Mutations in a minibinder against a FAS1-like dehydratase domain-containing protein

The starting design was a 66-residue minibinder that lay with one helix and one strand against its target, a FAS1-like dehydratase domain-containing protein from Amycolatopsis coloradensis. All structures here were computed rather than measured, as was every judgment of whether a mutation helped, hurt or preserved binding.

Target sequence: MEPNEHPPAQKVVTTVEIEVSRQQIRDFTIALGFPADDWDGELTAPATFPLALSMRALESALAQYGAELSEVVHRDQHFAYTRPIHSGDVLTATVSLSDSESIAKAGVITAITEIDDMSGNHVCTSTSTIVALATPGRRAG

Starting binder: MRRLLLFLQYLQAAAELDRRLRETGDKETVRVVVESGDRDGDGRLVRAEVVVDKKLRTVSIRFEYR

Folding the sequences together gives this model.
């Protein structure tokens, strides 16, 4: 059965509660190559910030699956917001990944991070599409 | 580690996006192509196409490699 005819199988790998701090936003802004914001009020995270929230889970998935995938590339990234993320937000991030059978068949890791606020309202969906570059004997997992 | 470097490469592309958004103003849909320098990781990343839809509140990035 082709995965593109049905929703890909996704497994939740972690659910974490994250308090978004000013320092997290400042660190990410600096990593983007912009000056840190010295505004002493509420900071708004850049639109690409949710990738930072999923980074540990993605690293873990790559380690679990891709100790043998020395070369992966980030093909697509998608963010869909209902509202921006701000300093002081307390969020729940639920990270799911393509299951290992789907990864082995397609050579693609789809990581989805659903971000909700502490009231259960949806804030953002972040979707990362990671593809393995061909490595002899390792691509299929 | 290589995985962290991968994320830093994506952050570099995202920083160019933020700069381009400031330059294009309040257009409802913005499409930006950012060319990569040969110094990004091992030089494989060629460009990133970014589409921002302010009405749908979405950002889509497609990375292209040589």
């Amino acid at each position: 059965m082709e995965p593109n005819e049905h929703p890909p199988a996704q497994k939740v790998v972690t659910t974490v509660e994250i308090e978004v701090s000013r320092q997290q936003i400042r660190d990410f802004t600096i990593a983007l190559g912009f000056p840190a914001d010295d505004w002493d009020g509420e900071l708004t995270a850049p639109a690409t910030f949710p990738l930072a929230l999923s980074m540990r889970a993605l690293e873990s998935a790559l380690a679990q699956y891709g100790a043998e995938l020395s070369e992966v590339v980030h093909r697509d990234q998608h963010f869909a917001y209902t509202r921006p993320i701000h300093s002081g937000d307390v969020l729940t991030a639920t990270v799911s990944l393509s299951d290992s059978e789907s990864i082995a068949k397609a050579g693609v890791i789809t990581a989805i991070t659903e971000i909700d606020d502490m009231s259960g309202n949806h804030v953002c969906t972040s979707t990362s599409t990671i593809v393995a570059l061909a490595t002899p004997g390792r691509r299929a997992g | 580690m290589r995985r962290l470097l991968l994320f830093l490469q994506y952050l570099q592309a995202a920083a160019e996006l933020d700069r381009r958004l400031r330059e294009t103003g309040d257009k409802e849909t913005v499409r930006v192509v950012v060319e990569s320098g040969d110094r990004d990781g091992d030089g494989r990343l060629v460009r990133a196409e970014v589409v921002v839809d302010k009405k749908l509140r979405t950002v889509s990035i497609r990375f292209e490699y040589r």

The binder's third strand paired with a target strand, with Arg57, Val59, Ile61 and Phe63 making backbone hydrogen bonds to the target's Tyr81, Phe79, Gln77 and Arg75, respectively. Its first helix covered a largely nonpolar surface that included the target's Leu32, Phe34, Thr48, Leu51 and Met55. Each variant was made from, and compared with, the best design so far, called the incumbent. All mutations were in the binder.

The first variant was A14R/I61Q/R62N. Ala14 had rested on the target's Thr48, Ile61 had lain against its Gln77, and Arg62 had formed a salt bridge with its Asp76, close to the like charge of its Arg75. Against the target, this variant was predicted to perform far worse than the starting design. No reliable pose emerged. Arginine may have been too large for the space beside Thr48, but the three mutations could not be assessed separately.

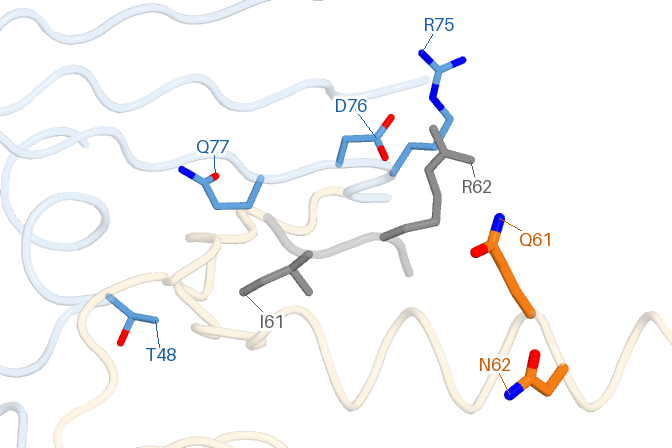
I61Q and R62N laid onto the earlier pose near the target's Thr48, Arg75, Asp76 and Gln77, with old side chains gray, new ones orange and target residues blue. Dashes in these pictures mark polar contacts in a single prediction; a bond that most other predictions lack is treated as absent in the text.

G25P changed a loop glycine that had no steady contact with the target. Its computed effect on binding was an improvement, and it became the incumbent. Pro25 made no steady contact either, and the binder's Tyr10 lost its packing on the target's His74, so the contacts did not explain the gain. Proline restricts backbone motion and may have steadied the loop.

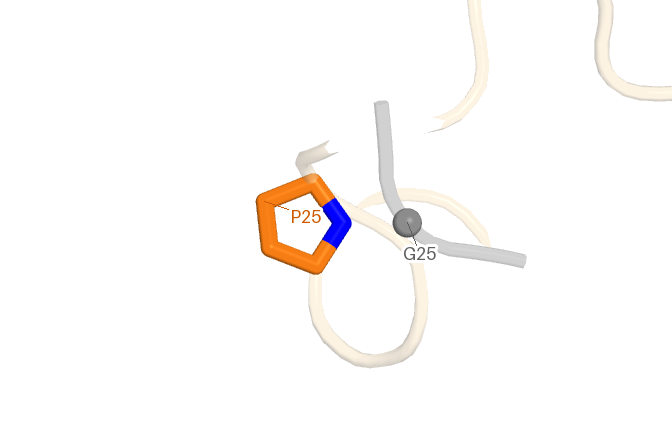
G25P, with no target residue near enough to draw.

A14N replaced the methyl group resting on the target's Thr48 with a polar amide side chain. Relative to the incumbent, it made the predicted interaction weaker. Asn14 found no steady partner and the pose shifted. The binder's Leu4 reached the target's His74, but its Phe7, Tyr10 and Ala15 lost their packing on Met55, Leu51 and Leu32, respectively. The helix probably needed a small residue here to sit close, which would also fit the earlier variant containing A14R.

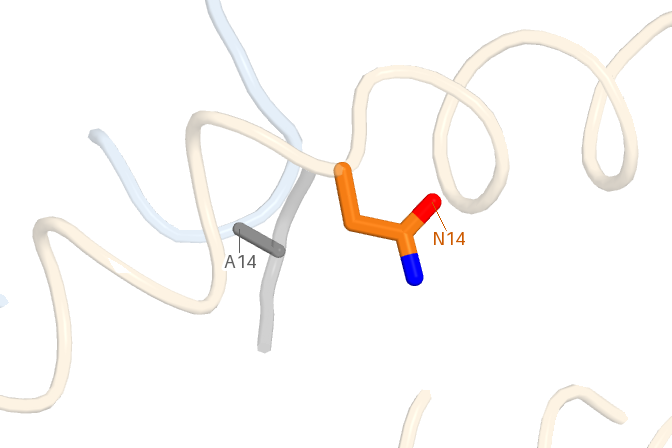
A14N, with the old binder laid onto the new pose and no target residue near enough to draw.

R62Q removed the charge that had paired with the target's Asp76 beside its Arg75. The model suggested that this hardly affected recognition of the target. Gln62 only grazed those two residues, and the binder's Arg57 stopped packing on the target's Thr82. Losing the salt bridge may have been offset by relief from repulsion with Arg75. Arginine was retained.

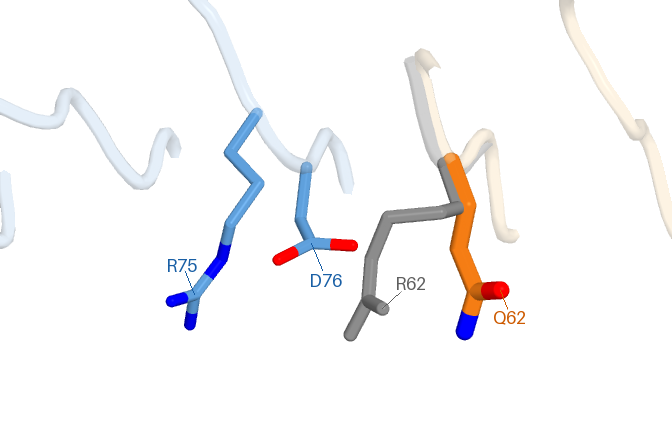
R62Q beside the target's Arg75 and Asp76.

D18Q altered a helix aspartate that had lain against the target's Phe34. The predicted outcome for engagement of the target was an improvement, and the mutation joined G25P in the incumbent. Gln18 touched both Leu32 and Phe34, although the binder's Arg19 lost contact with Phe34 and its Arg57 no longer packed on Thr82. A longer, uncharged side chain plausibly suited this nonpolar patch better than a carboxylate, which is costly to shield from water.

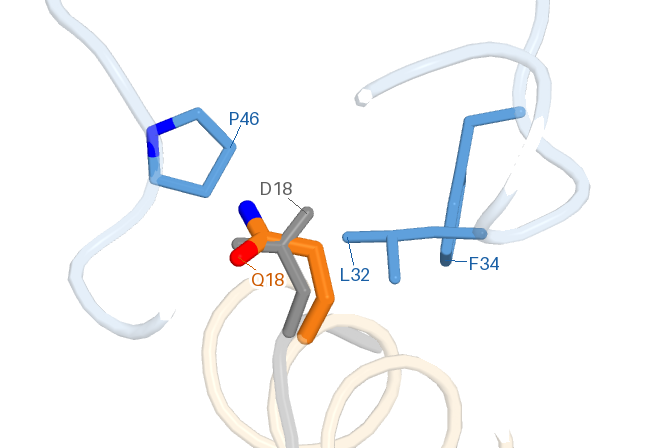
D18Q with the target's Leu32, Phe34 and Pro46.

A15G took away a methyl group that had touched the target's Leu32. In the prediction, it left the interaction essentially alone. Gly15 merely brushed Leu32 and Phe34, suggesting that the methyl had contributed little, and the incumbent was unchanged.

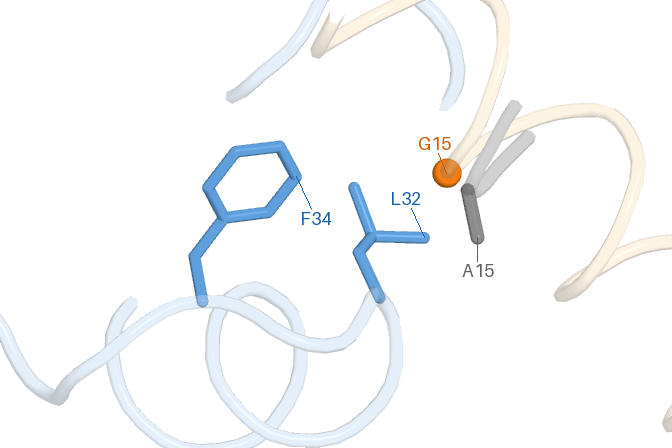
A15G near the target's Leu32 and Phe34.

M1S/R57D/S60D came next. Met1 had no steady target contact, and Ser60 by now only skimmed the target's Gln77 and His78. Arg57 had packed on and paired with the target's Tyr81, and had hydrogen-bonded to the backbone of Thr82. This variant was predicted to perform on par with the incumbent and was not kept. Ser1 had no steady partner, Asp57 held on to Tyr81 but lost the Thr82 bond, and Asp60 packed against His78 and hydrogen-bonded to it. The changes may have cancelled, or each may have mattered little.

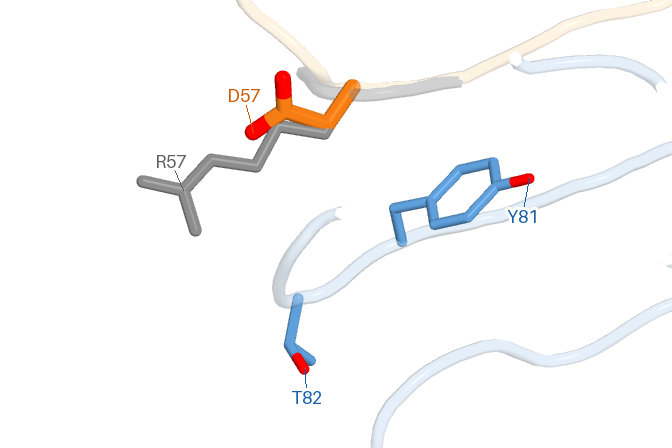
R57D beside the target's Tyr81 and Thr82.

M1S was then tried alone, replacing the terminal methionine that had no lasting hold on the target. Judged against the incumbent, its computed effect on binding was neutral. Serine likewise made no steady contact, consistent with a position outside the interface.

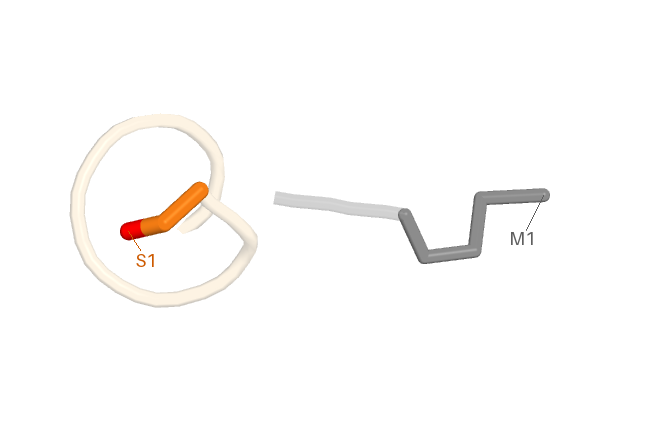
M1S, with the old binder laid onto the new pose and no target residue near enough to draw.

R62G removed the whole side chain that had bridged to the target's Asp76 near Arg75. It made the modelled interaction neither stronger nor weaker. Gly62 had only marginal contact with either residue. Together with R62Q, this suggested that a salt bridge so close to a like charge offered little net benefit.

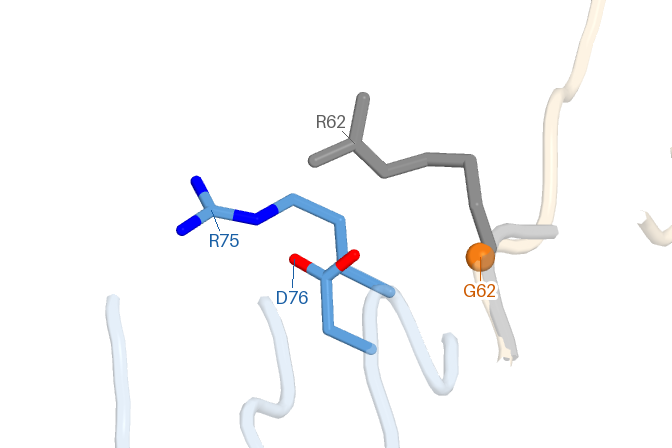
R62G near the target's Arg75 and Asp76.

R57L replaced the arginine that had contacted the target's Tyr81 and the backbone of Thr82. The model suggested no real effect on recognition. Leu57 kept the backbone hydrogen bond to Tyr81 and packed on both residues, but lost the hydrogen bond to Thr82, which therefore seemed dispensable.

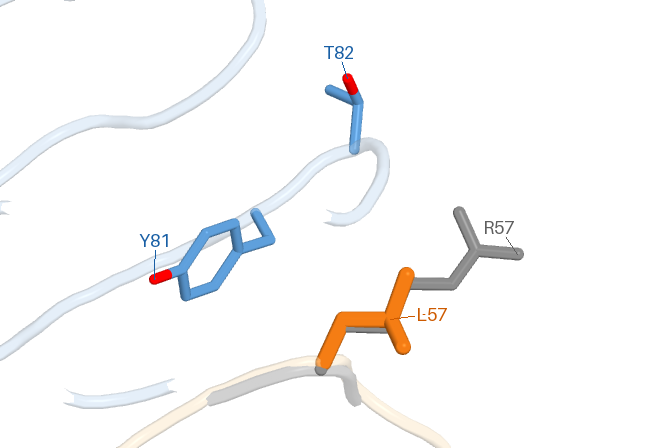
R57L against the target's Tyr81 and Thr82.

F7Y/R22Y/I61V changed both the helix and the strand. In the incumbent, Phe7 had covered the target's Ala52 and Met55, Arg22 had touched its Phe34, and Ile61 had lain along its Gln77. The predicted outcome for engagement was a loss. Tyr7 contacted Leu51 and Ala52 but not Met55, Tyr22 had no steady partner, and Val61 kept both the packing and the backbone bond with Gln77. The lost helix contacts were plausible causes, though valine's smaller size could also have mattered.

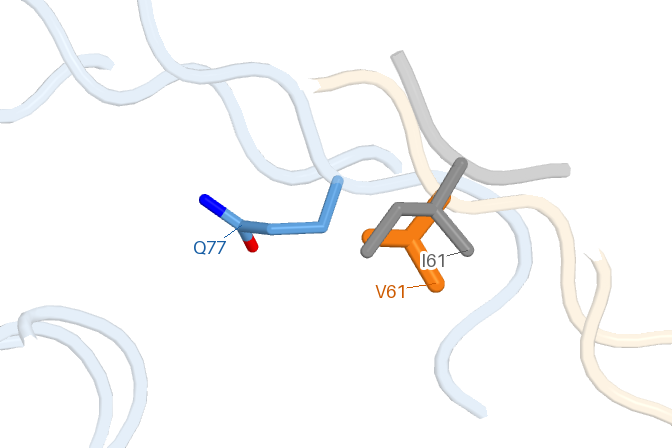
I61V beside the target's Gln77.

F63N exchanged an aromatic ring that had packed on the target's His74 and Arg75 for a small amide. This was predicted to weaken the interaction. Asn63 kept the backbone bond to Arg75 and added a hydrogen bond to the backbone of His74, but the packing disappeared. The binder's Tyr10 gained contact with His74 while losing the hydrogen bond it had been making to the backbone of the target's Thr48. A new polar bond apparently could not replace the surface buried by the ring.

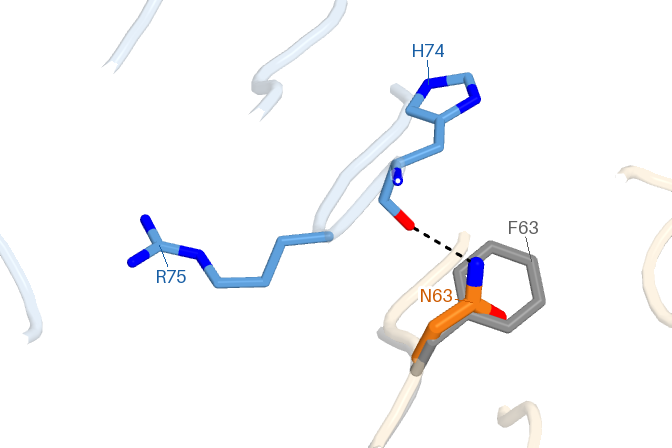
F63N with the target's His74 and Arg75.

R57G stripped away the side chain that had lain on the target's Tyr81 and reached toward Thr82. The variant was expected to perform about as well as the incumbent. Only the backbone hydrogen bond to Tyr81 remained. Aspartate and leucine had preserved that bond too, so this position seemed to contribute mainly through its backbone.

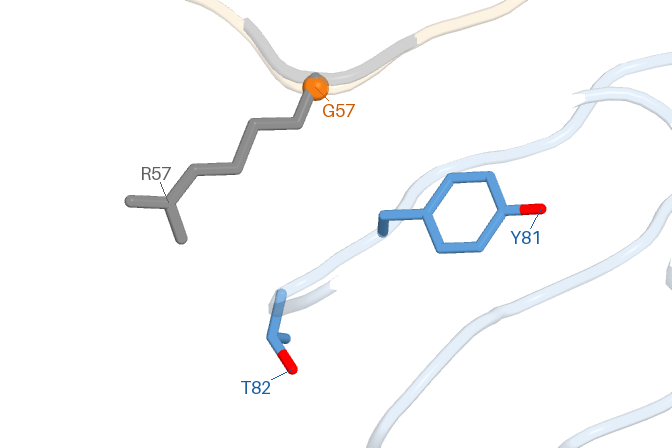
R57G near the target's Tyr81 and Thr82.

L6N put a polar residue in place of a leucine touching the target's Val72 and Val73. Its predicted effect on binding was neutral, and the incumbent stood. Asn6 had no steady contact, while the binder's Leu4 picked up the target's Leu62. That may have compensated, or the original packing may have been peripheral.

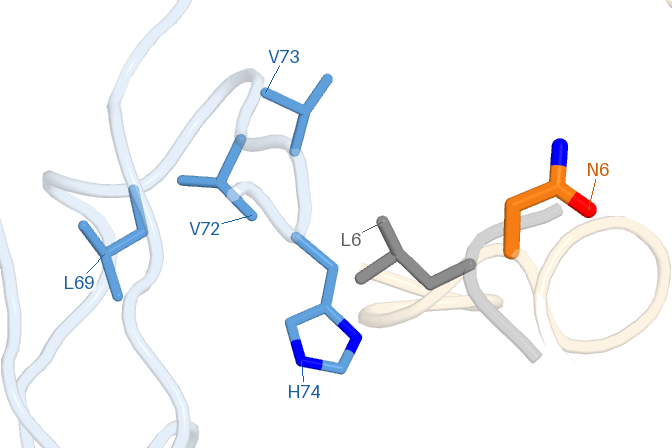
L6N near the target's Leu69, Val72, Val73 and His74.

F63D replaced the ring lying on the target's His74 and Arg75 with a carboxylate. Relative to the incumbent, it made the predicted interaction far weaker. Asp63 still paired with and touched Arg75, but it lost His74 and the pose shifted. The binder's Leu6 left the target's Val73, and its Tyr10 lost both Thr48 and Leu51. New contacts from the binder's Phe7, Leu11 and Gln12 to the target's His74, Thr48 and Leu32 did not make up for this. As with F63N, the ring seemed to help seat the helix, and putting a charge in its place probably added a further cost.

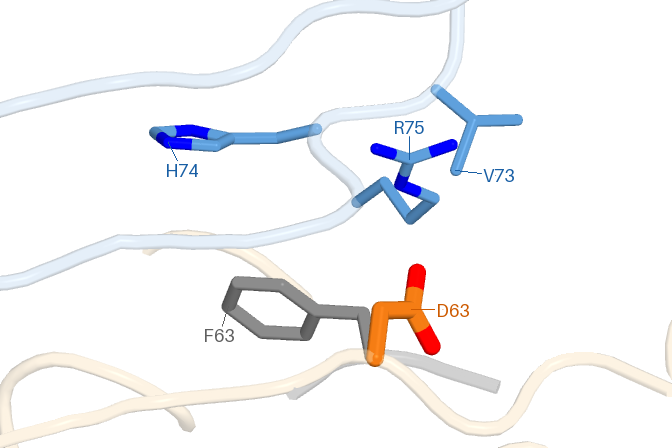
F63D with the target's Val73, His74 and Arg75.

M1S/A15G/S60D recombined earlier mutations. Met1 had no steady partner, Ala15 had touched the target's Leu32, and Ser60 had only skimmed its Gln77 and His78. The model suggested that the combination enhanced recognition, and it became the incumbent. Ser1 stayed free, Gly15 brushed Leu32 and Phe34, and Asp60 packed on His78 and hydrogen-bonded to it. That bond was an appealing explanation, but S60D was never tried alone and had also appeared in a neutral variant. Since M1S and A15G were each neutral alone, the gain could be assigned only to the combination.

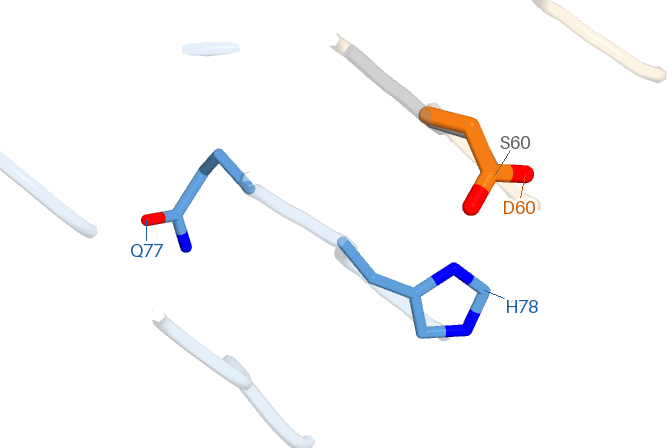
S60D beside the target's Gln77 and His78.

The best design overall was thus M1S/A15G/D18Q/G25P/S60D. It was predicted to bind far better than the starting design, with a confidently modelled interface.

Final binder: SRRLLLFLQYLQAAGELQRRLRETPDKETVRVVVESGDRDGDGRLVRAEVVVDKKLRTVDIRFEYR

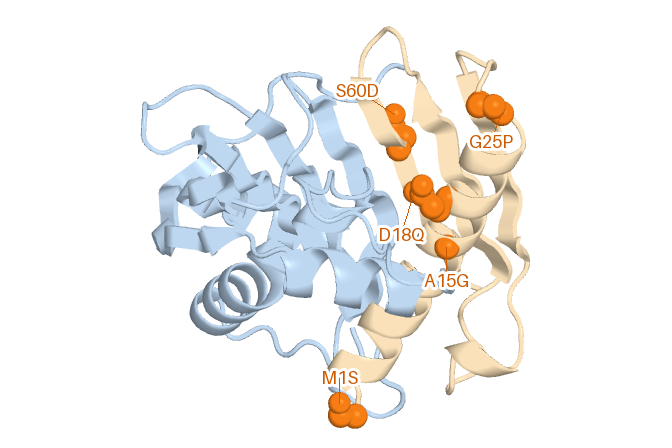
The whole final complex, with the target pale blue, the binder pale orange and side chains that differ from the start as orange spheres.

The predictions favored a binder whose strand paired with the target from Arg75 to Tyr81 while its helix sat close on the neighboring nonpolar surface. On the strand, they favored phenylalanine at binder position 63 over the target's His74 and Arg75, and disfavored small polar or acidic replacements. Positions 57 and 62 tolerated even glycine, and aspartate at 60, facing the target's His78, was favored only in combination.

On the helix, the predictions favored a small alanine at 14 against the target's Thr48, with larger polar residues best avoided, and neutral glutamine over aspartate at 18 against Leu32 and Phe34. The binder's Phe7, Tyr10 and Leu11 supplied further packing in the final model, though none was tested alone, while positions 6 and 15 were tolerant. Away from the interface, proline was favored at 25. Overall, the computed interface appeared to depend more on backbone pairing and well-fitted nonpolar contact than on its salt bridge to the target's Asp76.